Engineer: The target is an ATP-binding protein, or possibly one domain of it: MKFRSILAGATALALLATSAFATDYLGGAVKSTDIGGKMVLTDANGMTLYTFDKDTNGDGKSVCNDDCAAKWPPLAADAGAAAEGDFTLVTRDDGSTMWAYKGWPLYYWYEDTAPGDISGDGVGGVWHLAIE

The starting binder is a nanobody of 122 residues: EVQVVESGGGLVQPGGSLRLSCAASGFSSDERLVAFGWYRQAPGNQHERVAIIGKRGWTSYPDSVKGRFTISRDNAKNTGYLQMNSLKSEDTAVYYCATLFFTPDDDSIKYWGQGTQVTVSS

Modelled complex:
Amino acid sequence: MKFRSILAGATALALLATSAFATDYLGGAVKSTDIGGKMVLTDANGMTLYTFDKDTNGDGKSVCNDDCAAKWPPLAADAGAAAEGDFTLVTRDDGSTMWAYKGWPLYYWYEDTAPGDISGDGVGGVWHLAIE
Amino acid sequence: EVQVVESGGGLVQPGGSLRLSCAASGFSSDERLVAFGWYRQAPGNQHERVAIIGKRGWTSYPDSVKGRFTISRDNAKNTGYLQMNSLKSEDTAVYYCATLFFTPDDDSIKYWGQGTQVTVSS
């Protein structure tokens, strides 16, 4: 006859959720970060990047110049930068160079002031988060 | 009402330098100053943009002035500047400051100054 008593040790290790949702690209110049369940591209400082529907995918050009670029500044590429993986280079109308991801030029939104801000998403119906 | 006031124009010899200033004032707290732009118009010509600077420091220049002109801004003073070096006779024009404001209902509104004359002549 048997008694007793198993300690029902629920070994609930409180596993810390990994905070490592970020992936580095371009040596850390671009990161992919989980924001609201989407993998959003950011710069090295965590500032959100956007795409513009009026650009033509993969044509190596940006149509957001001048006043447009004052509101949506380009993600500048360093002098001598080379394409890497899904990241390619776009020569802008002023001769400067910017990054594109999967053929879409990448921009900031000037109203975003802190890492993780996404206030540019949906602006004018043509601006969108750059999603990995 | 938004006011845009240029200063710093004048007569200078070829190879000389001038610094233009553009002060913006009179805008409400609902108006957000996005950019300063410098434009020029010589007699018989259309306006040409020669520099633009965004609130976060992005700049752009056409080839005609690249490397010679430098735009800057002081956000605390709502003032833009154009440093013009190595001036040529072809730079002779009236220089206008434009300020770009963002409004929630419209993408942008520009306000223009009255212009300041720059003359490059020996």
């Amino acid at each position: 006859m048997k008694f007793r008593s198993i300690l029902a040790g629920a070994t609930a290790l409180a596993l810390l959720a990994t905070s490592a949702f970020a992936t580095d690209y371009l040596g850390g110049a671009v990161k992919s970060t989980d924001i609201g369940g989407k993998m959003v591209l950011t710069d090295a400082n965590g500032m959100t990047l956007y795409t513009f529907d009026k650009d033509t995918n993969g044509d190596g050009k940006s149509v957001c110049n001048d006043d447009c670029a004052a509101k949506w500044p380009p993600l500048a590429a360093d002098a001598g930068a080379a394409a890497e993986g899904d990241f390619t280079l776009v020569t802008r109308d002023d001769g400067s160079t910017m990054w594109a991801y999967k053929g879409w030029p990448l921009y900031y939104w000037y109203e975003d002031t802190a890492p993780g801000d996404i206030s540019g998403d949906g602006v004018g119906g043509v601006w969108h988060l750059a999603i990995e | 009402e938004v006011q845009v006031v240029e200063s710093g124009g004048g007569l200078v010899q070829p190879g000389g330098s001038l610094r233009l200033s553009c002060a913006a004032s009179g805008f409400s707290s609902d108006e957000r100053l996005v950019a300063f732009g410098w434009y020029r118009q010589a007699p018989g010509n259309q306006h040409e943009r020669v520099a633009i600077i965004g609130k976060r420091g992005w700049t752009s220049y056409p080839d005609s002035v690249k490397g010679r002109f430098t735009i800057s801004r002081d956000n605390a003073k709502n003032t833009g500047y154009l440093q013009m070096n190595s001036l040529k006779s072809e730079d002779t024009a009236v220089y206008y400051c434009a300020t770009l404001f963002f409004t929630p209902d419209d993408d942008s509104i520009k306000y223009w100054g009255q212009g300041t004359q720059v003359t490059v002549s020996s």

Where does it sit?

Analyst: All structures and outcomes here are computed predictions, with none measured by experiment. The site includes the target's helical residues D67, A69, A70 and K71, along with loop residues such as D66, P73, P74, D94, Y108 to E111, V123 and G124. Numbering is sequential along each chain and follows no antibody scheme.

Engineer: How does the binder mutation V34F in CDR1 compare with the start?

Analyst: It outperforms the start in silico and becomes the current lead. Valine and phenylalanine both lie against the target's A70, K71 and Y110. Since the partners are the same, the larger ring probably fills the space between them more completely.

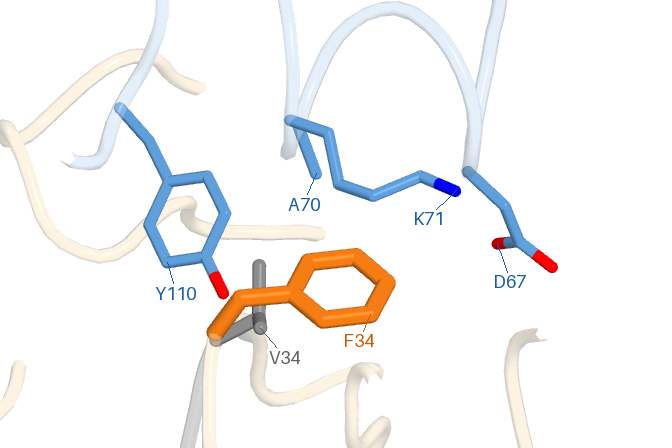
V34F beside target D67, A70, K71 and Y110, with the old side chain gray, the new one orange and target residues blue. In every panel, a dashed line is a polar contact in that particular model; the text follows the consensus of the predictions, so the two can differ.

Engineer: What about R32S, in the same loop?

Analyst: This variant is predicted to bind more weakly than the current lead. The binder's R32 rests against the target's E111 and forms a salt bridge with it. Serine makes hydrogen bonds to the target's Y110 and E111, which apparently do not make up for the lost charge pair and packing.

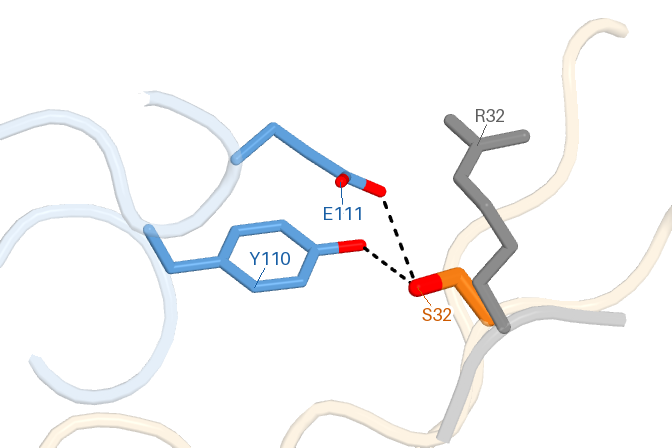
R32S with target residues Y110 and E111.

Engineer: In CDR2, what does S60Y do?

Analyst: The predicted effect is strongly negative. The binder's small S60 forms a hydrogen bond with the target's D94, and with tyrosine there is no reliable model of the complex. Tyrosine also has a hydroxyl, but carries it on a ring that may be too bulky here.

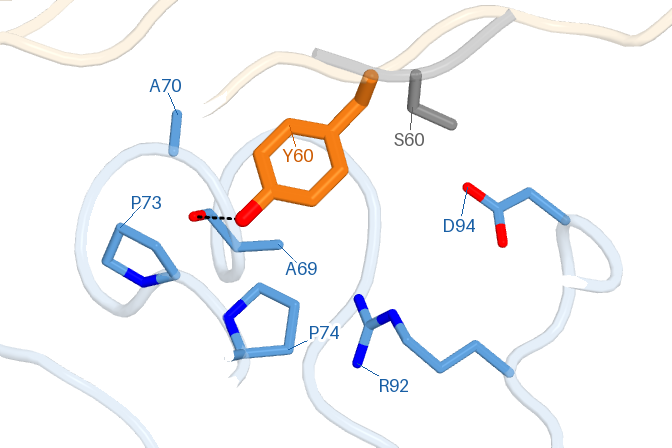
S60Y with target residues A69, A70, P73, P74, R92 and D94.

Engineer: And L100E in CDR3?

Analyst: It is predicted to be very harmful. The leucine lies against the target's D67, while the glutamate variant cannot be placed with confidence. A likely reason is repulsion between the new carboxylate and that aspartate.

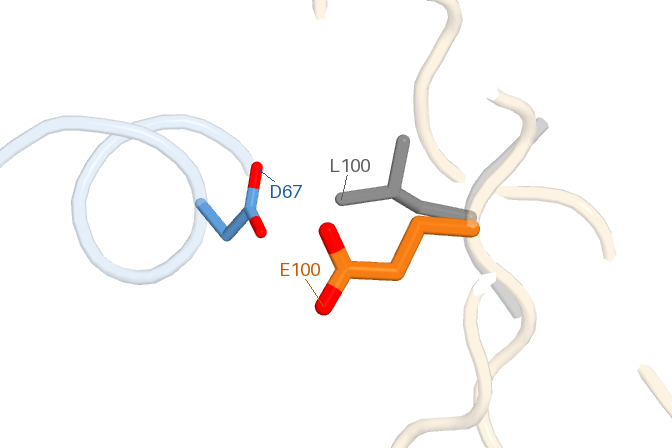
L100E next to target residue D67.

Engineer: How does F34L fare?

Analyst: It underperforms the current lead in silico by a wide margin. The phenylalanine ring meets the target's A70, K71 and Y110, but leucine yields no dependable binding arrangement. Hydrophobicity alone seems insufficient, and the size or flat shape of the ring may matter.

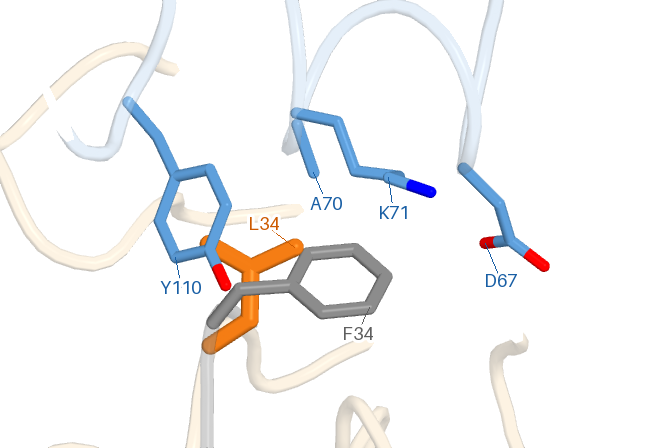
F34L among target residues D67, A70, K71 and Y110.

Engineer: What happens with D106N in CDR3?

Analyst: The predicted effect is negative, so aspartate stays. It only grazes the target's G124, and asparagine only grazes the target's K71. The mutation removes a negative charge at nearly constant size, but such faint contacts do not explain the result.

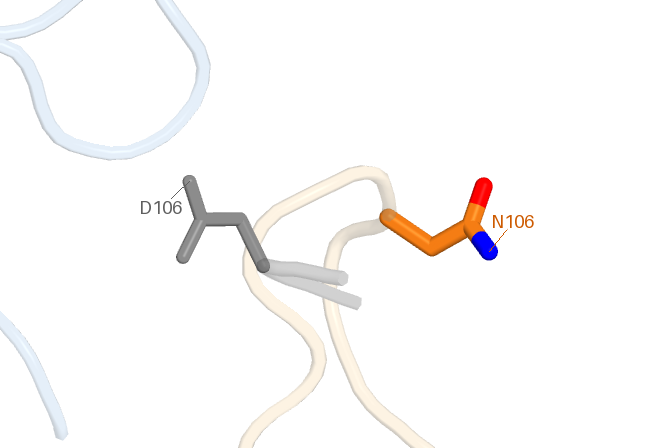
D106N, with the old binder laid onto the new pose and no target residue close enough to be drawn.

Engineer: What is the prediction for F34D?

Analyst: It is predicted to bind far more weakly. The ring that covers the target's A70, K71 and Y110 is gone, and no convincing complex emerges. Burying a carboxylate is generally costly, and the target's nearby D67 may repel it despite the positive K71.

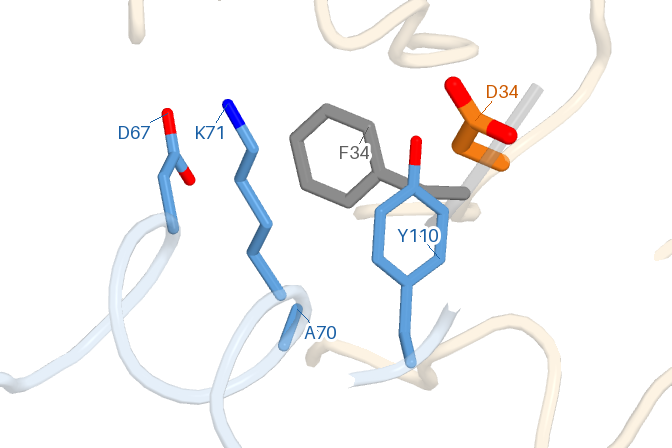
F34D with target residues D67, A70, K71 and Y110.

Engineer: And S108D, in CDR3?

Analyst: This variant is predicted to bind far more tightly and becomes the current lead, carrying V34F and S108D. Serine makes a hydrogen bond to the target's K71, and aspartate turns that into a salt bridge. The gain plausibly comes from giving the lysine an opposite charge while the binder's F34 lies against it.

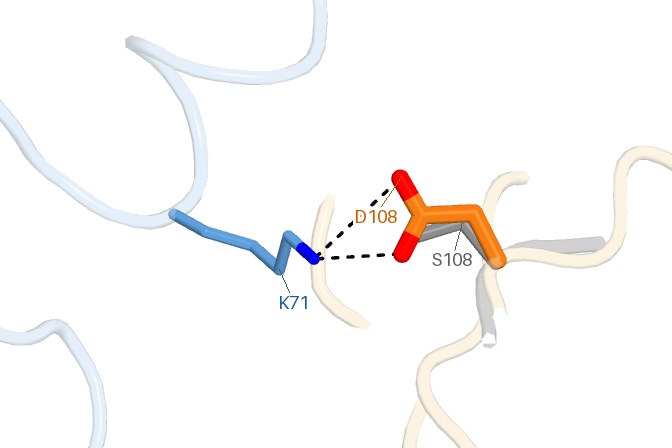
S108D beside target residue K71.

Engineer: On that background, what does R32M do?

Analyst: It underperforms severely in silico. Arginine pairs with the target's E111, whereas the methionine variant has no trustworthy placement. Methionine is long but uncharged and poor at hydrogen bonding, which suggests that length alone does not satisfy this position.

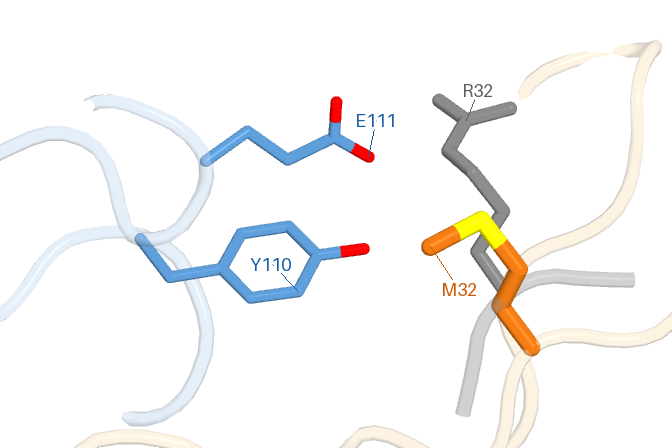
R32M near target residues Y110 and E111.

Engineer: How about I52R in CDR2?

Analyst: The mutation is predicted to be very harmful. Isoleucine nestles against the target's D67 and A70, and with arginine the binding geometry is unresolved. Although the neighbouring target aspartates could attract a positive charge, the space may only suit a compact, nonpolar side chain.

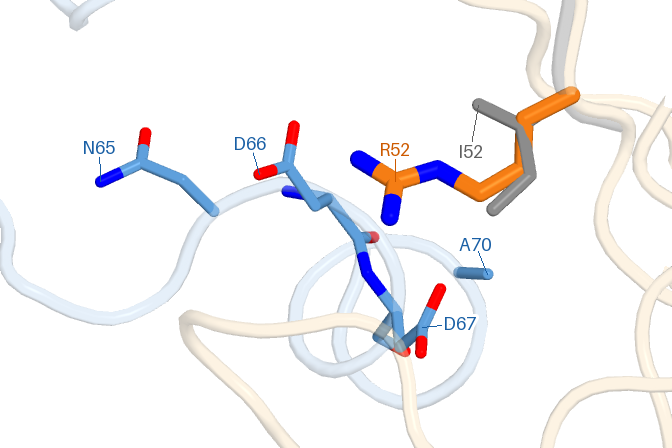
I52R laid onto the earlier design's pose, with target residues N65, D66, D67 and A70.

Engineer: And G54K, two residues along?

Analyst: Its predicted effect is strongly negative. The glycine just brushes the target's A70, and the lysine variant gives no reliable complex. Light contact need not mean spare room: the backbone may pass so near the target's helix that a long side chain cannot fit.

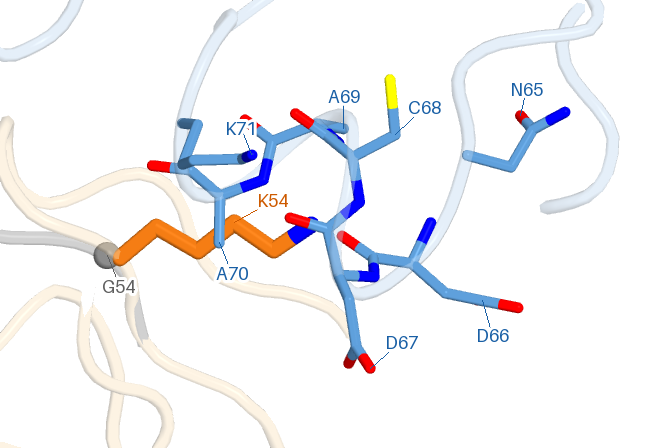
G54K laid onto the earlier design's pose, with target residues N65 through K71.

Engineer: What does F34Y change?

Analyst: It is predicted to be harmless, about level with the current lead, which keeps phenylalanine. Tyrosine meets the same target residues, A70, K71 and Y110, although elsewhere the binder's D106 loses a hydrogen bond that it now makes to the backbone of the target's G124. The shared aromatic ring appears to be what counts, with no net benefit from the hydroxyl.

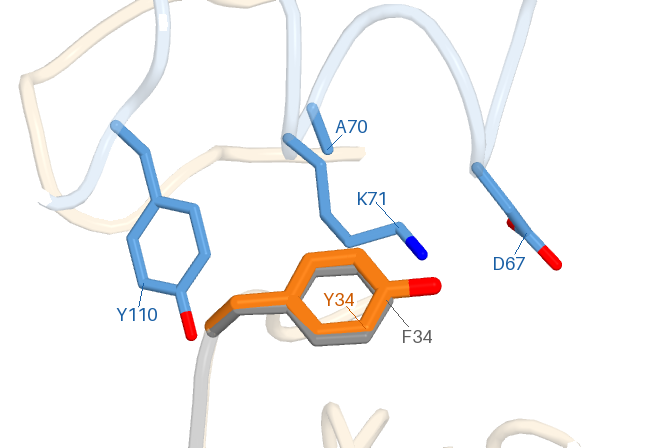
F34Y among target residues D67, A70, K71 and Y110.

Engineer: How does R56L in CDR2 compare?

Analyst: It outperforms the current lead in silico and is carried forward with V34F and S108D. Before the mutation, arginine lies against the target's Y110 and T113. Leucine keeps Y110 and trades T113 for P73, while the binder's framework residue R49 stops packing against the target's D66. Proline and tyrosine rings offer a largely nonpolar surface, which probably suits leucine better than a charged side chain.

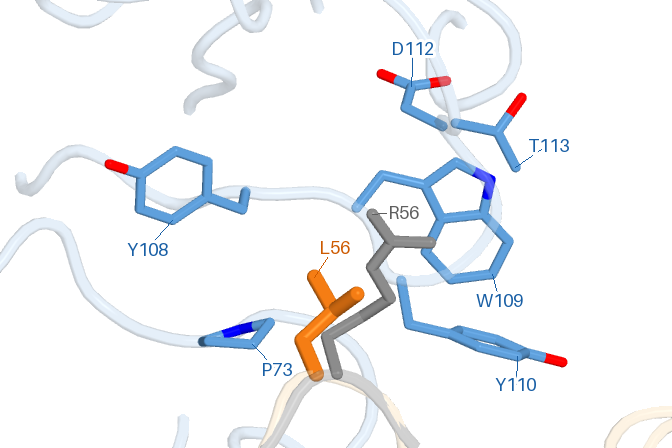
R56L with target residues P73, Y108, W109, Y110, D112 and T113.

Engineer: What about R32T?

Analyst: This variant is predicted to bind much more weakly. Threonine leans on the target's Y110 and gives up arginine's salt bridge to E111. In CDR3, the binder's F102 also loses contact with the target's V123, and D106 loses its hydrogen bond to the target's G124 backbone. Serine, methionine and threonine all fall short, which points to the charge pair as the useful feature.

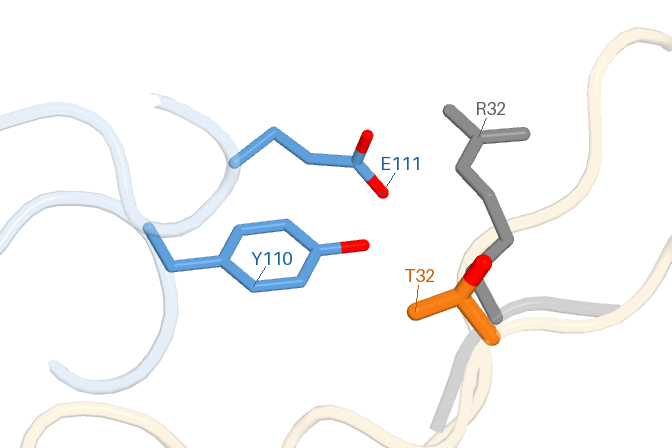
R32T beside target residues Y110 and E111.

Engineer: And F34V, which restores the starting residue?

Analyst: The predicted effect is negative and large. Valine still touches the target's A70, K71 and Y110, but the binder's I52 loses its contacts with the target's D67 and A70, and L56 loses the target's P73. The ring may therefore help seat CDR2 as well as filling its own space.

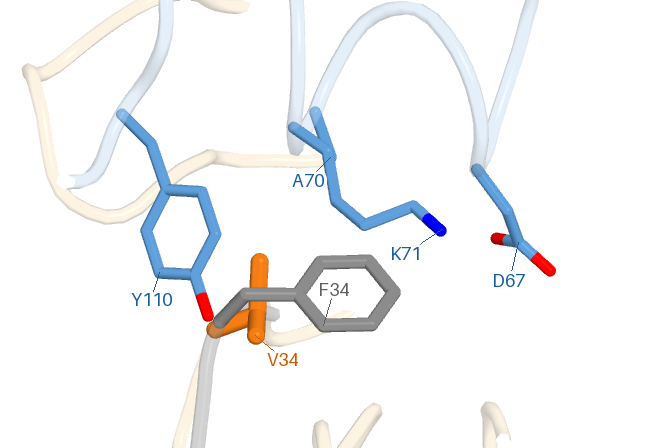
F34V with target residues D67, A70, K71 and Y110.

Engineer: What does W58K do in CDR2?

Analyst: It is predicted to be very harmful. Tryptophan spreads across the target's D66, A69, A70, P73 and P74, and with lysine the binder has no confidently modelled position. A thin, flexible, charged chain presumably cannot stand in for that broad ring over alanines and prolines.

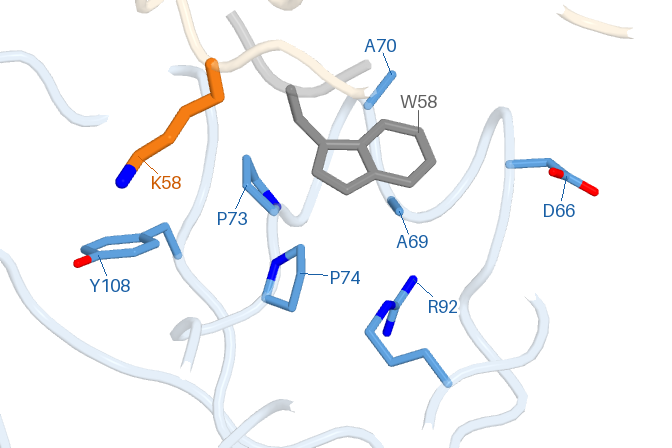
W58K with target residues D66, A69, A70, P73, P74, R92 and Y108.

Engineer: And W58H?

Analyst: It underperforms the current lead heavily in silico. Histidine keeps the target's A69, P73 and P74 but no longer reaches D66 or A70. Elsewhere, the binder's R49 regains packing against the target's D66, and D106 loses packing against the target's G124. The smaller, more polar ring seems to cover too little of this patch.

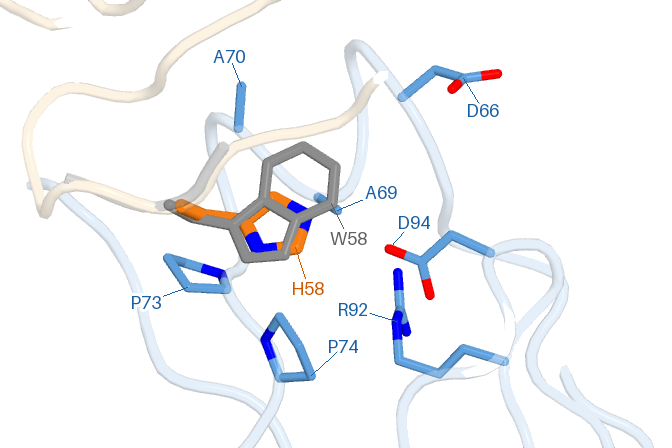
W58H with target residues D66, A69, A70, P73, P74, R92 and D94.

Engineer: Which design is best overall?

Analyst: The variant combining V34F, R56L and S108D. It is predicted to bind far more tightly than the start, and its interface is modelled with confidence. Its sequence is: EVQVVESGGGLVQPGGSLRLSCAASGFSSDERLFAFGWYRQAPGNQHERVAIIGKLGWTSYPDSVKGRFTISRDNAKNTGYLQMNSLKSEDTAVYYCATLFFTPDDDDIKYWGQGTQVTVSS

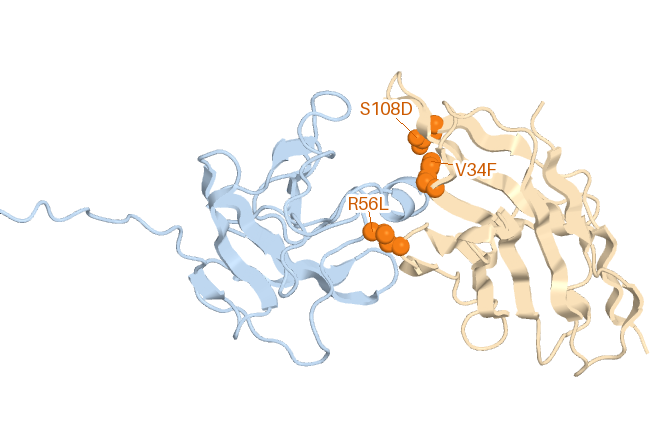
The whole final complex, with the target pale blue, the binder pale orange and the side chains that differ from the start as orange spheres.

Engineer: What does this target want from a binder?

Analyst: The predictions favor well-fitted nonpolar side chains combined with matched charges. On the binder, that means phenylalanine or tyrosine at 34 against the target's A70, K71 and Y110, tryptophan at 58 across the alanines and prolines, and leucine at 56 against the target's P73 and Y110. The binder's I52 and L100 add packing around the target's D67.

For charge, they favor binder R32 opposite target E111 and binder D108 opposite target K71, with aspartate also preferred to asparagine at 106. In the final model, binder R49 pairs with target D66, binder K110 pairs with target D67, and binder F102 rests on target K71, W109 and V123, though no variant tests those positions.

The predictions argue against bulky replacements for the binder's G54 and S60, against putting charge into its packing positions 34, 52, 58 and 100, and against shrinking the side chains at 34 and 58 or giving up the arginine at 32.